# A nanobody against a Saccharibacteria FBP domain

The surface covered by this nanobody combined hydrophobic strand residues, loops rich in charged and polar side chains, and a short stretch of helix. It belonged to an FBP domain-containing protein from a Candidatus Saccharibacteria bacterium. Every structure and outcome described here was computed, and none rests on a binding measurement.

Target sequence: MHTVSRQELEDLLKQANIKPRLKRELRFVPEEITHWKERDFLAVLNKSKSEGVLIIPRAEATRILPFRLQKRTANASGRVEAIICDICATWQRGSNSAIISIVDSDKSSRSFLCCQDLDCSLHVRDITPAAAISRTQLRETMTVEDRIERLNQRLNEKF

Starting nanobody: QVKLEESGGGSVQAGGSLRLSCAASGHISSLYIMGWFRQVPGKEREGVARIVSGYDITWYADSVRDRFTISQDNAKNTVYLQMNSLKLEDTAIYYCTLVDLDVGDDEEPIEVWGQGTQVTVSS

Predicted structure:
């Protein structure tokens, strides 16, 4: 995606009618963000990393979605087990896993397992150490191009 | 300990079909990969197909794409490989594999292999 300035984000949040409380809580430092061109979406989180907005570029308009992010808790055996990310299909250790929740209405929401870092775009492009581990564990030989297409299909389906 | 029970191999003429089955038993988690490798004597093992438990995530070798279909019965921890339009080059020993991915941060996934099933395609 193209870089997003602070002013551009503010304009997008207004257009998407994001609640004023959430807008005030977001921490956005575009100078800290790397690999802009390699991102199919960007997460902008509050300071505690529990809530934020997804920025998803689309052909006609950039989509903005508020979301919650929950840390996973240990199971009965005291383990936080590994997952397959529902967004990028990367195998992730429990320490880099989370539950993302999208509110569709006052009475409806959707929840998925995800990479806690929300760096899904970098994982499918083999930029991160987690990507290399996932290729080995899943025995995945899918091309980078096919993994990117799968990620974008899942973004469209889930968001 | 996870054990794999393989069945469905045998001999068939070119253009024919076979269905392989692999059932996992023992202590099995909810997150694992099952699938097949094949080996022609004197050559290295080649991945054929695999499926991630409970997901619609499959992979196929280019040499078998559109001819082979992997499917699963999660309730039985069983995977099936439907092999259609078989060719002479599909003759090999087919090994079922399972990788248990449901591990904590300090654990390594465990890989299990079946005994192998001969598939022979004749002209």
């Amino acid at each position: 995606m193209h870089t997003v300035s602070r002013q551009e984000l503010e304009d997008l949040l207004k257009q998407a009618n994001i609640k004023p409380r959430l807008k005030r809580e977001l921490r956005f430092v575009p100078e800290e963000i790397t690999h802009w061109k390699e991102r199919d979406f960007l997460a902008v989180l509050n300071k505690s990393k529990s809530e934020g907005v997804l920025i998803i570029p689309r052909a006609e308009a950039t989509r903005i979605l508020p979301f919650r992010l929950q840390k996973r808790t240990a199971n009965a055996s005291g383990r936080v087990e590994a997952i397959i990310c529902d967004i990028c299909a990367t195998w992730q250790r429990g320490s880099n896993s989370a539950i993302i929740s999208i509110v569709d209405s006052d009475k409806s929401s959707r929840s998925f397992l995800c990479c806690q870092d929300l760096d899904c775009s970098l994982h499918v492009r083999d930029i991160t150490p987690a990507a290399a581990i996932s290729r080995t564990q899943l025995r995945e030989t899918m091309t980078v191009e096919d993994r990117i297409e799968r990620l974008n299909q899942r973004l469209n389906e889930k968001f | 300990q996870v054990k794999l029970e393989e069945s469905g191999g045998g001999s068939v003429q070119a253009g024919g079909s076979l269905r392989l089955s692999c059932a996992a038993s023992g202590h099995i988690s909810s997150l694992y990969i099952m699938g097949w490798f094949r080996q022609v004597p004197g050559k290295e093992r080649e991945g054929v197909a695999r499926i991630v438990s409970g997901y619609d995530i499959t992979w196929y070798a280019d040499s078998v794409r559109d001819r082979f279909t992997i499917s699963q019965d999660n309730a039985k921890n069983t995977v099936y490989l439907q092999m259609n339009s078989l060719k002479l080059e599909d003759t090999a020993i087919y090994y079922c594999t399972l990788v248990d991915l449901d591990v904590g941060d300090d654990e390594e996934p465990i890989e299990v292999w079946g005994q192998g099933t001969q598939v022979t395609v004749s002209s």

Numbering runs sequentially along each chain and follows no antibody scheme. At the start, CDR1 and CDR2 lay against the target around Ile84, Leu138 and Thr141, while CDR3 covered Trp91 and the nearby loops. A script chose the mutations, making each variant from the best design so far, called the parent.

## CDR2 and CDR3 along the target's loops

The first variant was R50H+E107L. Binder Arg50, in CDR2, only grazed target Glu140, while Glu107, in CDR3, made a backbone hydrogen bond to target Arg93. The pair was predicted to destabilize the complex. His50 rested against target Arg139, but Leu107 hardly reached Arg93. Binder Gly104 also lost its bond to Arg93, and Val52 and Val103 lost their hydrophobic contacts. The interface seemed to have loosened broadly, though neither mutation could be blamed alone.

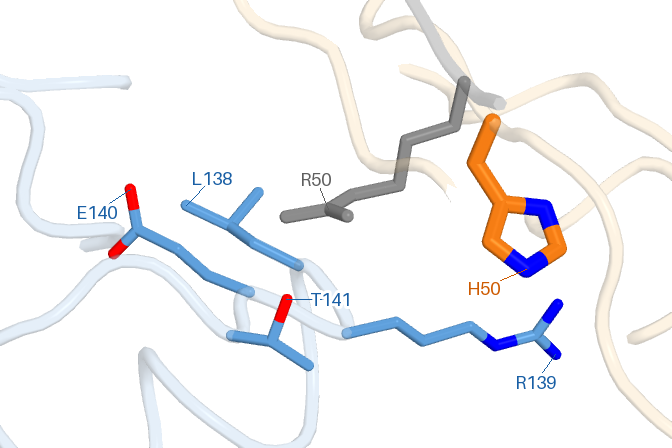
R50H near target Leu138, Arg139, Glu140 and Thr141, with the old side chain gray, the new one orange and target residues blue. These views use one predicted model apiece and draw its polar contacts as dashes; the text goes by what most predictions agree on, which may be fewer bonds.

In Y55R+L101F+V103T, binder Tyr55 had lain against target Ile84, and Leu101 and Val103 against target Trp91, to which Leu101 also made a backbone hydrogen bond. The prediction was a destabilized complex. The nanobody could not be placed reliably, so there were no new contacts to read. Altering so much hydrophobic packing at once was a plausible cause.

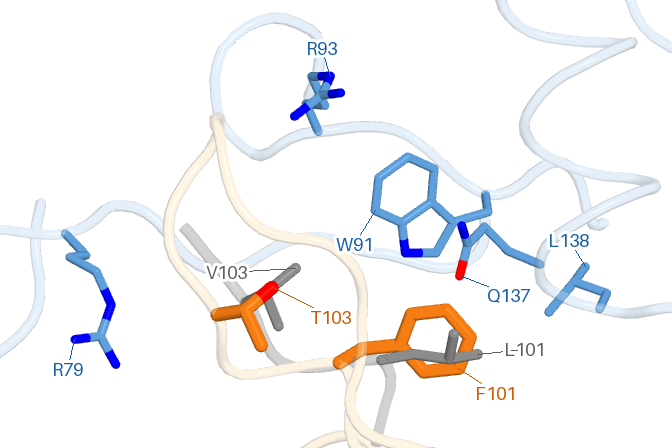
L101F and V103T with target Arg79, Trp91, Arg93, Gln137 and Leu138.

D102G removed a CDR3 carboxylate that sat against target Glu81, at a position whose backbone bonded to target Arg79. This mutation was predicted to stabilize the complex, and the variant became the parent. Gly102 kept the backbone bond without holding one negative charge beside another, so relief of repulsion probably explained the gain.

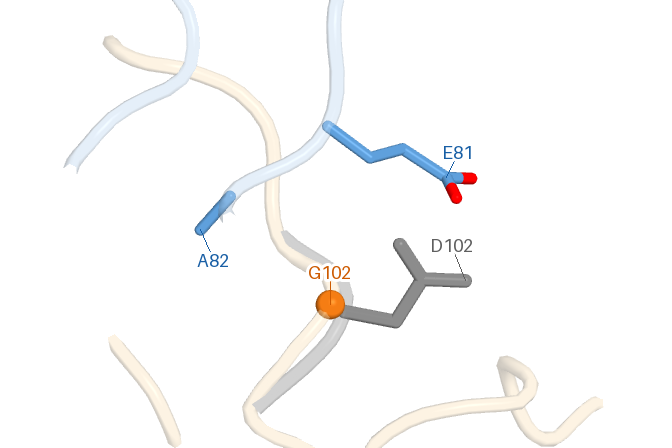
D102G beside target Glu81 and Ala82.

## Around the strands and target Glu81

L31R replaced a CDR1 leucine nestled against target Ile83 and Ile84. It was predicted to destabilize the complex severely, and no dependable binding mode emerged. Those isoleucine side chains offer nothing to compensate a guanidinium group for losing water, which likely made arginine a poor fit.

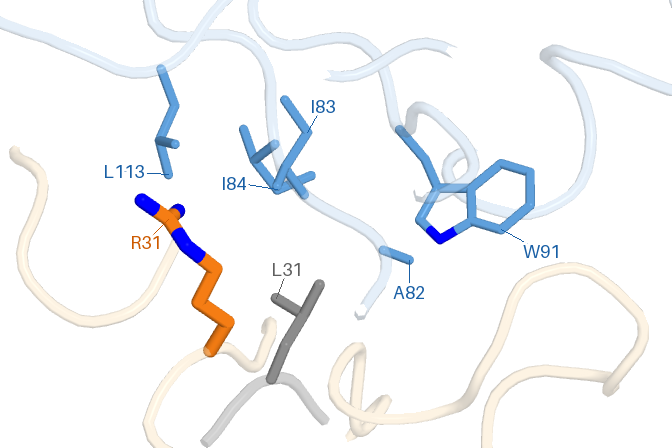
L31R among target Ala82, Ile83, Ile84, Trp91 and Leu113.

Binder Pro109, which touched target Trp91 and Gln137 in the parent, was changed by P109S. Destabilization was predicted. Ser109 merely brushed target Ile133, binder Val103 left Trp91, and binder Glu108 lost its salt bridge with target Arg93. The proline ring may have supplied both a nonpolar surface and a restraint on the shape of CDR3.

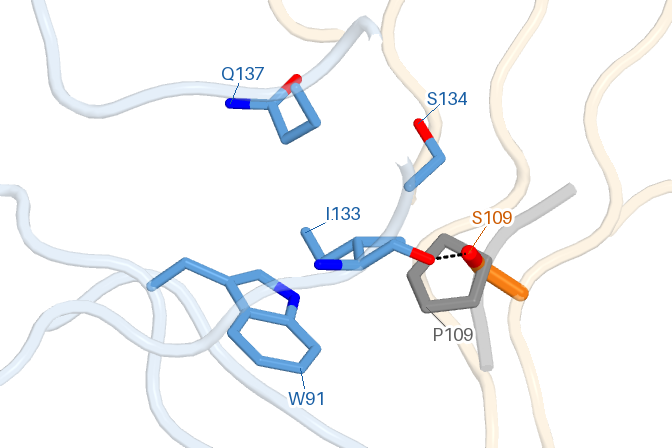
P109S with target Trp91, Ile133, Ser134 and Gln137.

G102Y+E108S changed the glycine whose backbone bonded to target Arg79 and the glutamate paired with target Arg93. Together they were predicted to destabilize the complex. Tyr102 leaned on target Glu81 without the backbone bond, and Ser108 found no lasting partner. Either missing polar interaction could have accounted for the result.

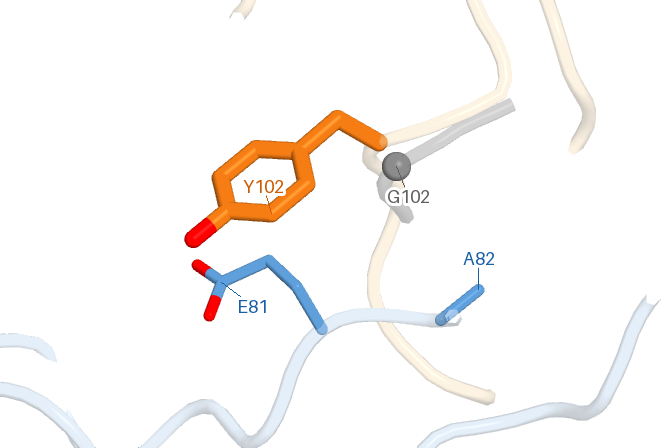
G102Y next to target Glu81 and Ala82.

V103T was then made alone. The binder's valine lay against target Trp91 and shared a main-chain hydrogen bond with target Ala82. A large destabilization was predicted, with no trustworthy placement of the nanobody. Threonine has nearly the shape of valine, so the likely problem was a hydroxyl where the indole favored a methyl group.

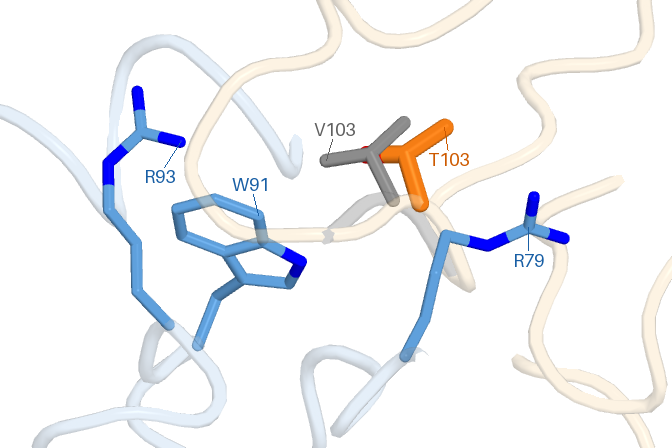
V103T with target Arg79, Trp91 and Arg93.

I33L+G102F combined a change at CDR1 Ile33, which contacted target Leu138, with another substitution of the glycine bonded to target Arg79. The variant was predicted to stabilize the complex, and both mutations were carried forward. Phe102 kept the backbone bond and lay against target Glu81, while Leu33 just skimmed target Thr136.

The nanobody also shifted. Its Arg50 moved from target Arg139 to Leu138, its Ile57 met target Ala89, and its Trp59 traded a hydrogen bond to target Thr141 for contact with Arg139. An uncharged ring may have restored packing at Glu81 without repulsion, but its share could not be separated from that of Leu33.

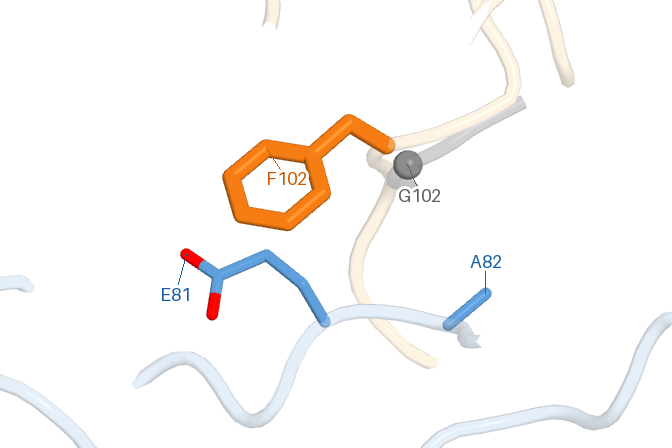
G102F alongside target Glu81 and Ala82.

V52G deleted a CDR2 side chain that rested on target Ile84. This was predicted to destabilize the complex greatly. Gly52 held no persistent contact, and binder Ile57, Trp59 and Tyr60 lost their interactions with target Ala89, Glu140 and Thr141, respectively. Some packing appeared elsewhere, but binder Arg50 came close to the like charge of target Arg139. The valine probably helped seat this whole side of the nanobody.

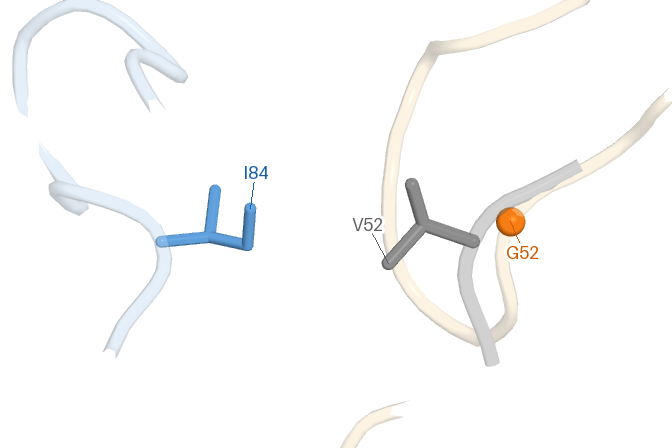
V52G beside target Ile84.

## Target Trp91 and the loop that follows it

L101F, now by itself, altered the binder leucine that engaged target Trp91 through both side chain and backbone. The complex was predicted to be strongly destabilized, and its arrangement was uncertain. A rigid, larger ring may not have fitted while the backbone hydrogen bond stayed in place.

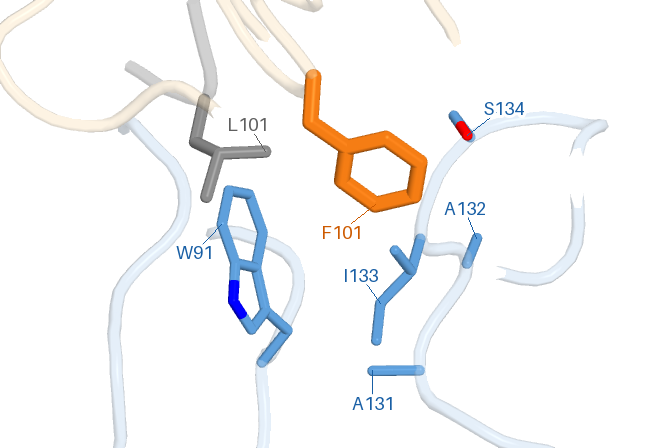
L101F with target Trp91 and the stretch from Ala131 to Ser134.

L101M put a flexible, unbranched side chain at the same contact with target Trp91. It too was predicted to destabilize the complex sharply, leaving no credible geometry to inspect. Since methionine and phenylalanine are both hydrophobic, the position appeared to depend on leucine's particular shape.

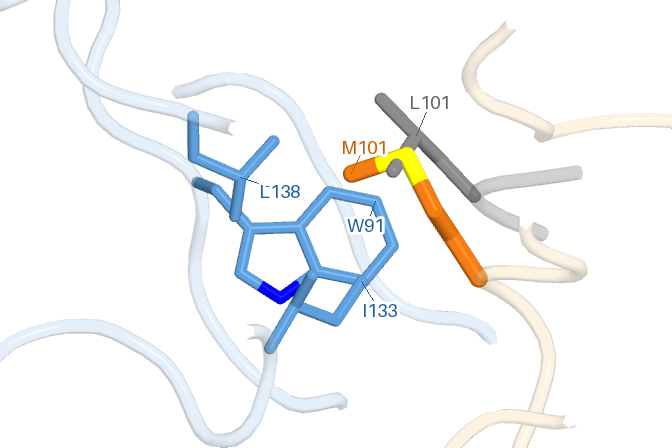
L101M near target Trp91, Ile133 and Leu138.

D105Y replaced a binder aspartate that hydrogen-bonded to the backbone of target Gly94 and Ser95 and to the serine's side chain. The predicted destabilization was large, and the nanobody had no well-defined position. A compact carboxylate can accept several hydrogen bonds from a loop, an arrangement that tyrosine presumably could not reproduce.

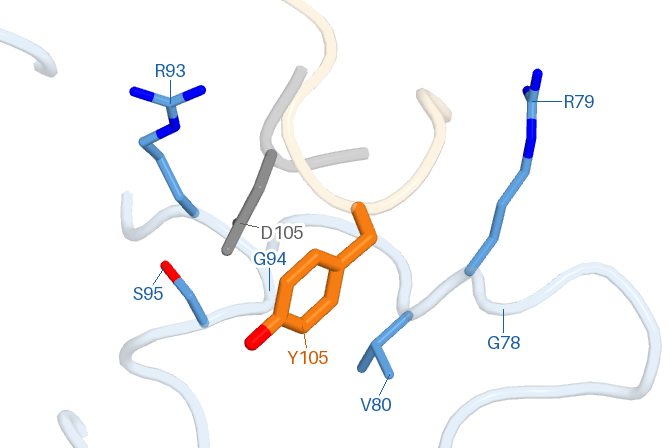
D105Y with target Arg79, Val80, Arg93, Gly94 and Ser95.

## The CDR2 face

R50S+Y55S+I57M changed binder residues that touched target Leu138, Ile84 and Ala89, respectively. The combination was predicted to stabilize the complex and became the new parent. Ser50 made only glancing contact with target Leu138 and Arg139, and Ser55 had no regular partner, but Met57 spanned both Ile84 and Ala89.

Elsewhere, target Arg139 gained packing from framework Phe37 and a salt bridge from binder Glu111, and binder Pro109 met target Gln137. Removing Arg50 may have made the surface more welcoming to Arg139, while methionine took over the tyrosine's contact. None of these mutations was tested alone.

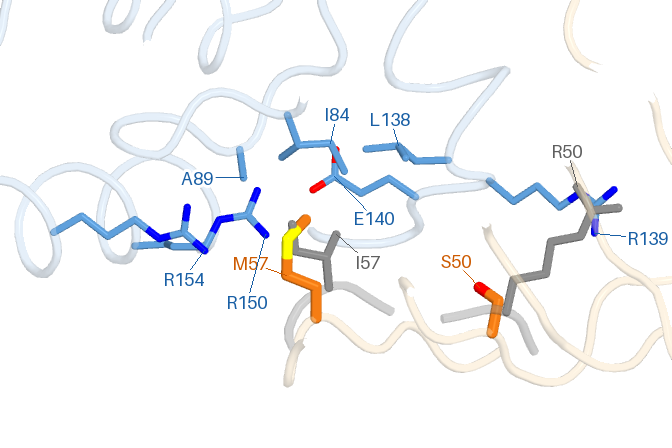
I57M and R50S with target residues including Ile84, Ala89, Leu138, Arg139 and Glu140.

## CDR3 and CDR1 among the target's arginines

In G104Q+P109Q, binder Gly104 had made a backbone bond to target Arg93, and Pro109 had rested against target Trp91 and Gln137. The two were predicted to destabilize the complex heavily. No reliable docking remained. Glycine and proline both have unusual backbone preferences, so either replacement could have reshaped CDR3.

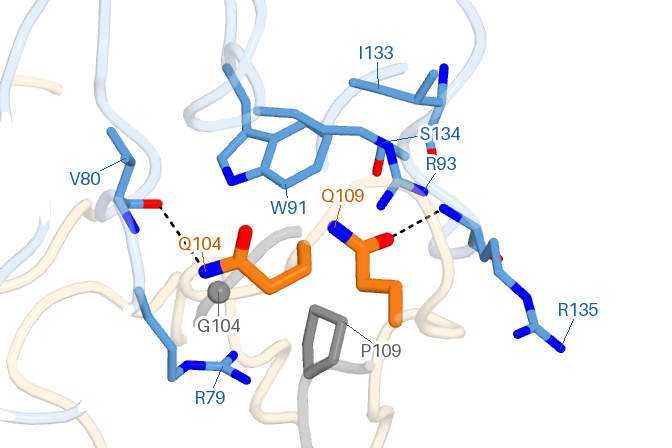
G104Q and P109Q amid target Arg79, Trp91, Arg93 and Ile133.

L101F was repeated on this parent, where the leucine touched target Gln137 as well as Trp91. Once more the prediction was a major destabilization without a settled binding mode. The remodelled CDR2 had apparently done nothing to relax the shape requirement at this position.

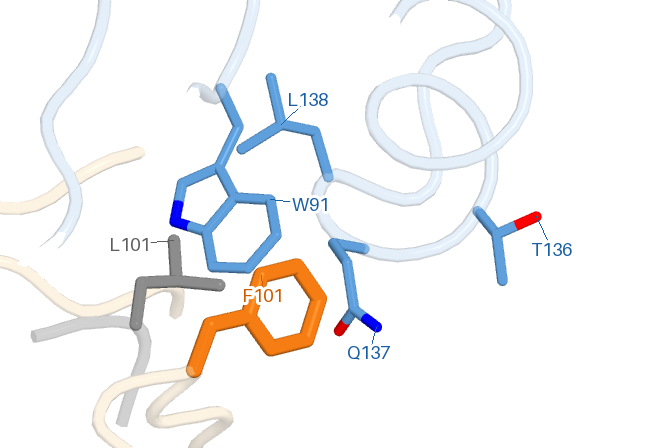
L101F laid onto the earlier design's pose, with target Trp91, Thr136, Gln137 and Leu138.

G104L+D105N altered the adjacent binder residues that hydrogen-bonded to target Arg93, Gly94 and Ser95. This variant was predicted to destabilize the complex profoundly and could not be positioned with any certainty. Leucine might have strained or crowded the loop, and asparagine would have removed the charge and swapped an acceptor for a donor. Their effects remained entangled.

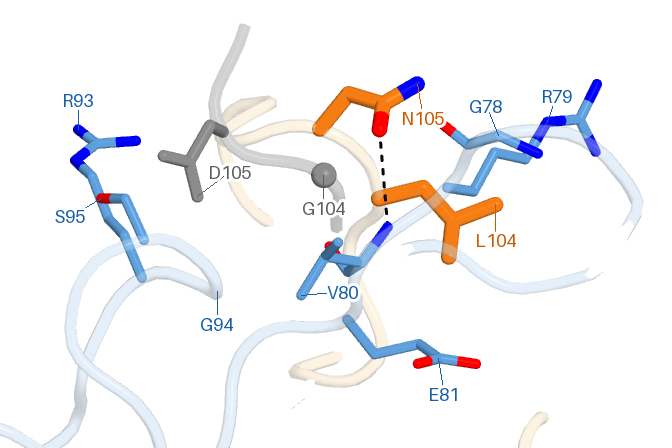
D105N and G104L with target Arg79, Glu81, Arg93, Gly94 and Ser95.

E107K reversed the charge of a binder residue that now formed a salt bridge with target Arg79, besides its backbone bond to target Arg93. The reversal was predicted to destabilize the complex. Lys107 kept the backbone bond but placed a positive charge near Arg79, and binder Phe102 lost its own bond to that arginine. Repulsion likely outweighed a new contact between binder Asp105 and Arg93.

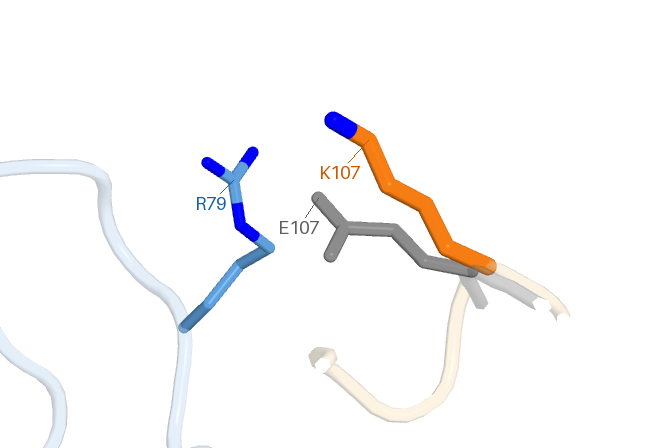
E107K beside target Arg79.

L33Q+F102H introduced polar groups where binder Leu33 contacted target Leu138 and Arg139, and where Phe102 engaged target Arg79 and Glu81. A substantial destabilization was predicted. Gln33 touched target Gln137 and bonded to the backbone of Leu138, while His102 bonded to Glu81 but no longer to Arg79. Other contacts rearranged, and binder Val52 and Val103 came away from target Ile84 and Trp91. The new hydrogen bonds seemed a poor exchange for that packing, whichever mutation drove the change.

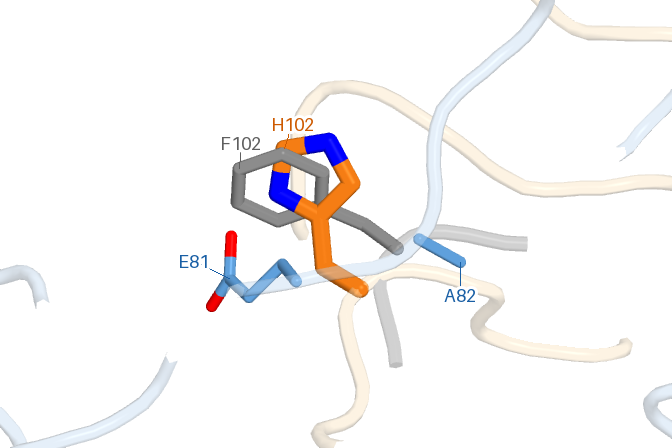
F102H with target Glu81 and Ala82.

## The whole interface

The best design carried I33L+R50S+Y55S+I57M+D102F, with position 102 reached by way of glycine. It was predicted to form a far more stable complex than the starting nanobody, and its interface was modelled with confidence.

Final nanobody: QVKLEESGGGSVQAGGSLRLSCAASGHISSLYLMGWFRQVPGKEREGVASIVSGSDMTWYADSVRDRFTISQDNAKNTVYLQMNSLKLEDTAIYYCTLVDLFVGDDEEPIEVWGQGTQVTVSS

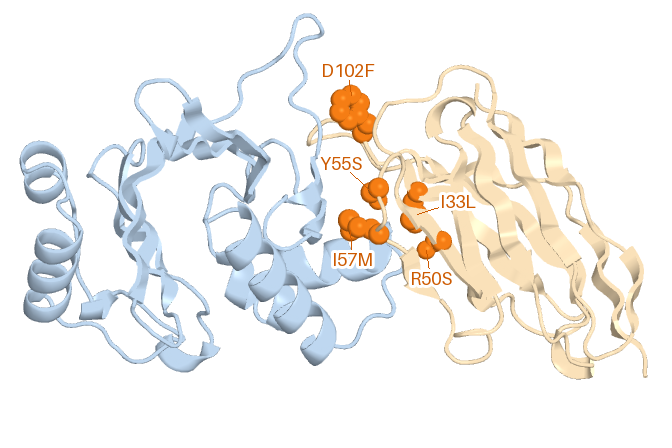
The final complex, with the target pale blue, the binder pale orange and side chains that differ from the start as orange spheres.

The predictions favored aliphatic side chains over the target's strands: binder Leu31 and Val52 at Ile84, and Leu101, Val103 and Pro109 at Trp91. Around that core they favored acidic binder residues, with Asp105 at the target's Gly94–Ser95 loop and Glu107, Glu108 and Glu111 facing target Arg79, Arg93 and Arg139, respectively. Of these acids, only Asp105 and Glu107 were tested singly.

Binder position 102, beside target Glu81, did better without a negative charge. Phenylalanine there, leucine at 33, serines at 50 and 55, methionine at 57 and the retention of Gly104 were supported only by combined mutations. The changes to avoid, according to the predictions, were adding charge or polarity to the hydrophobic contacts, stripping away Val52, reshaping Leu101, placing a positive charge near target Arg79, and disturbing the backbone hydrogen bonds of CDR3.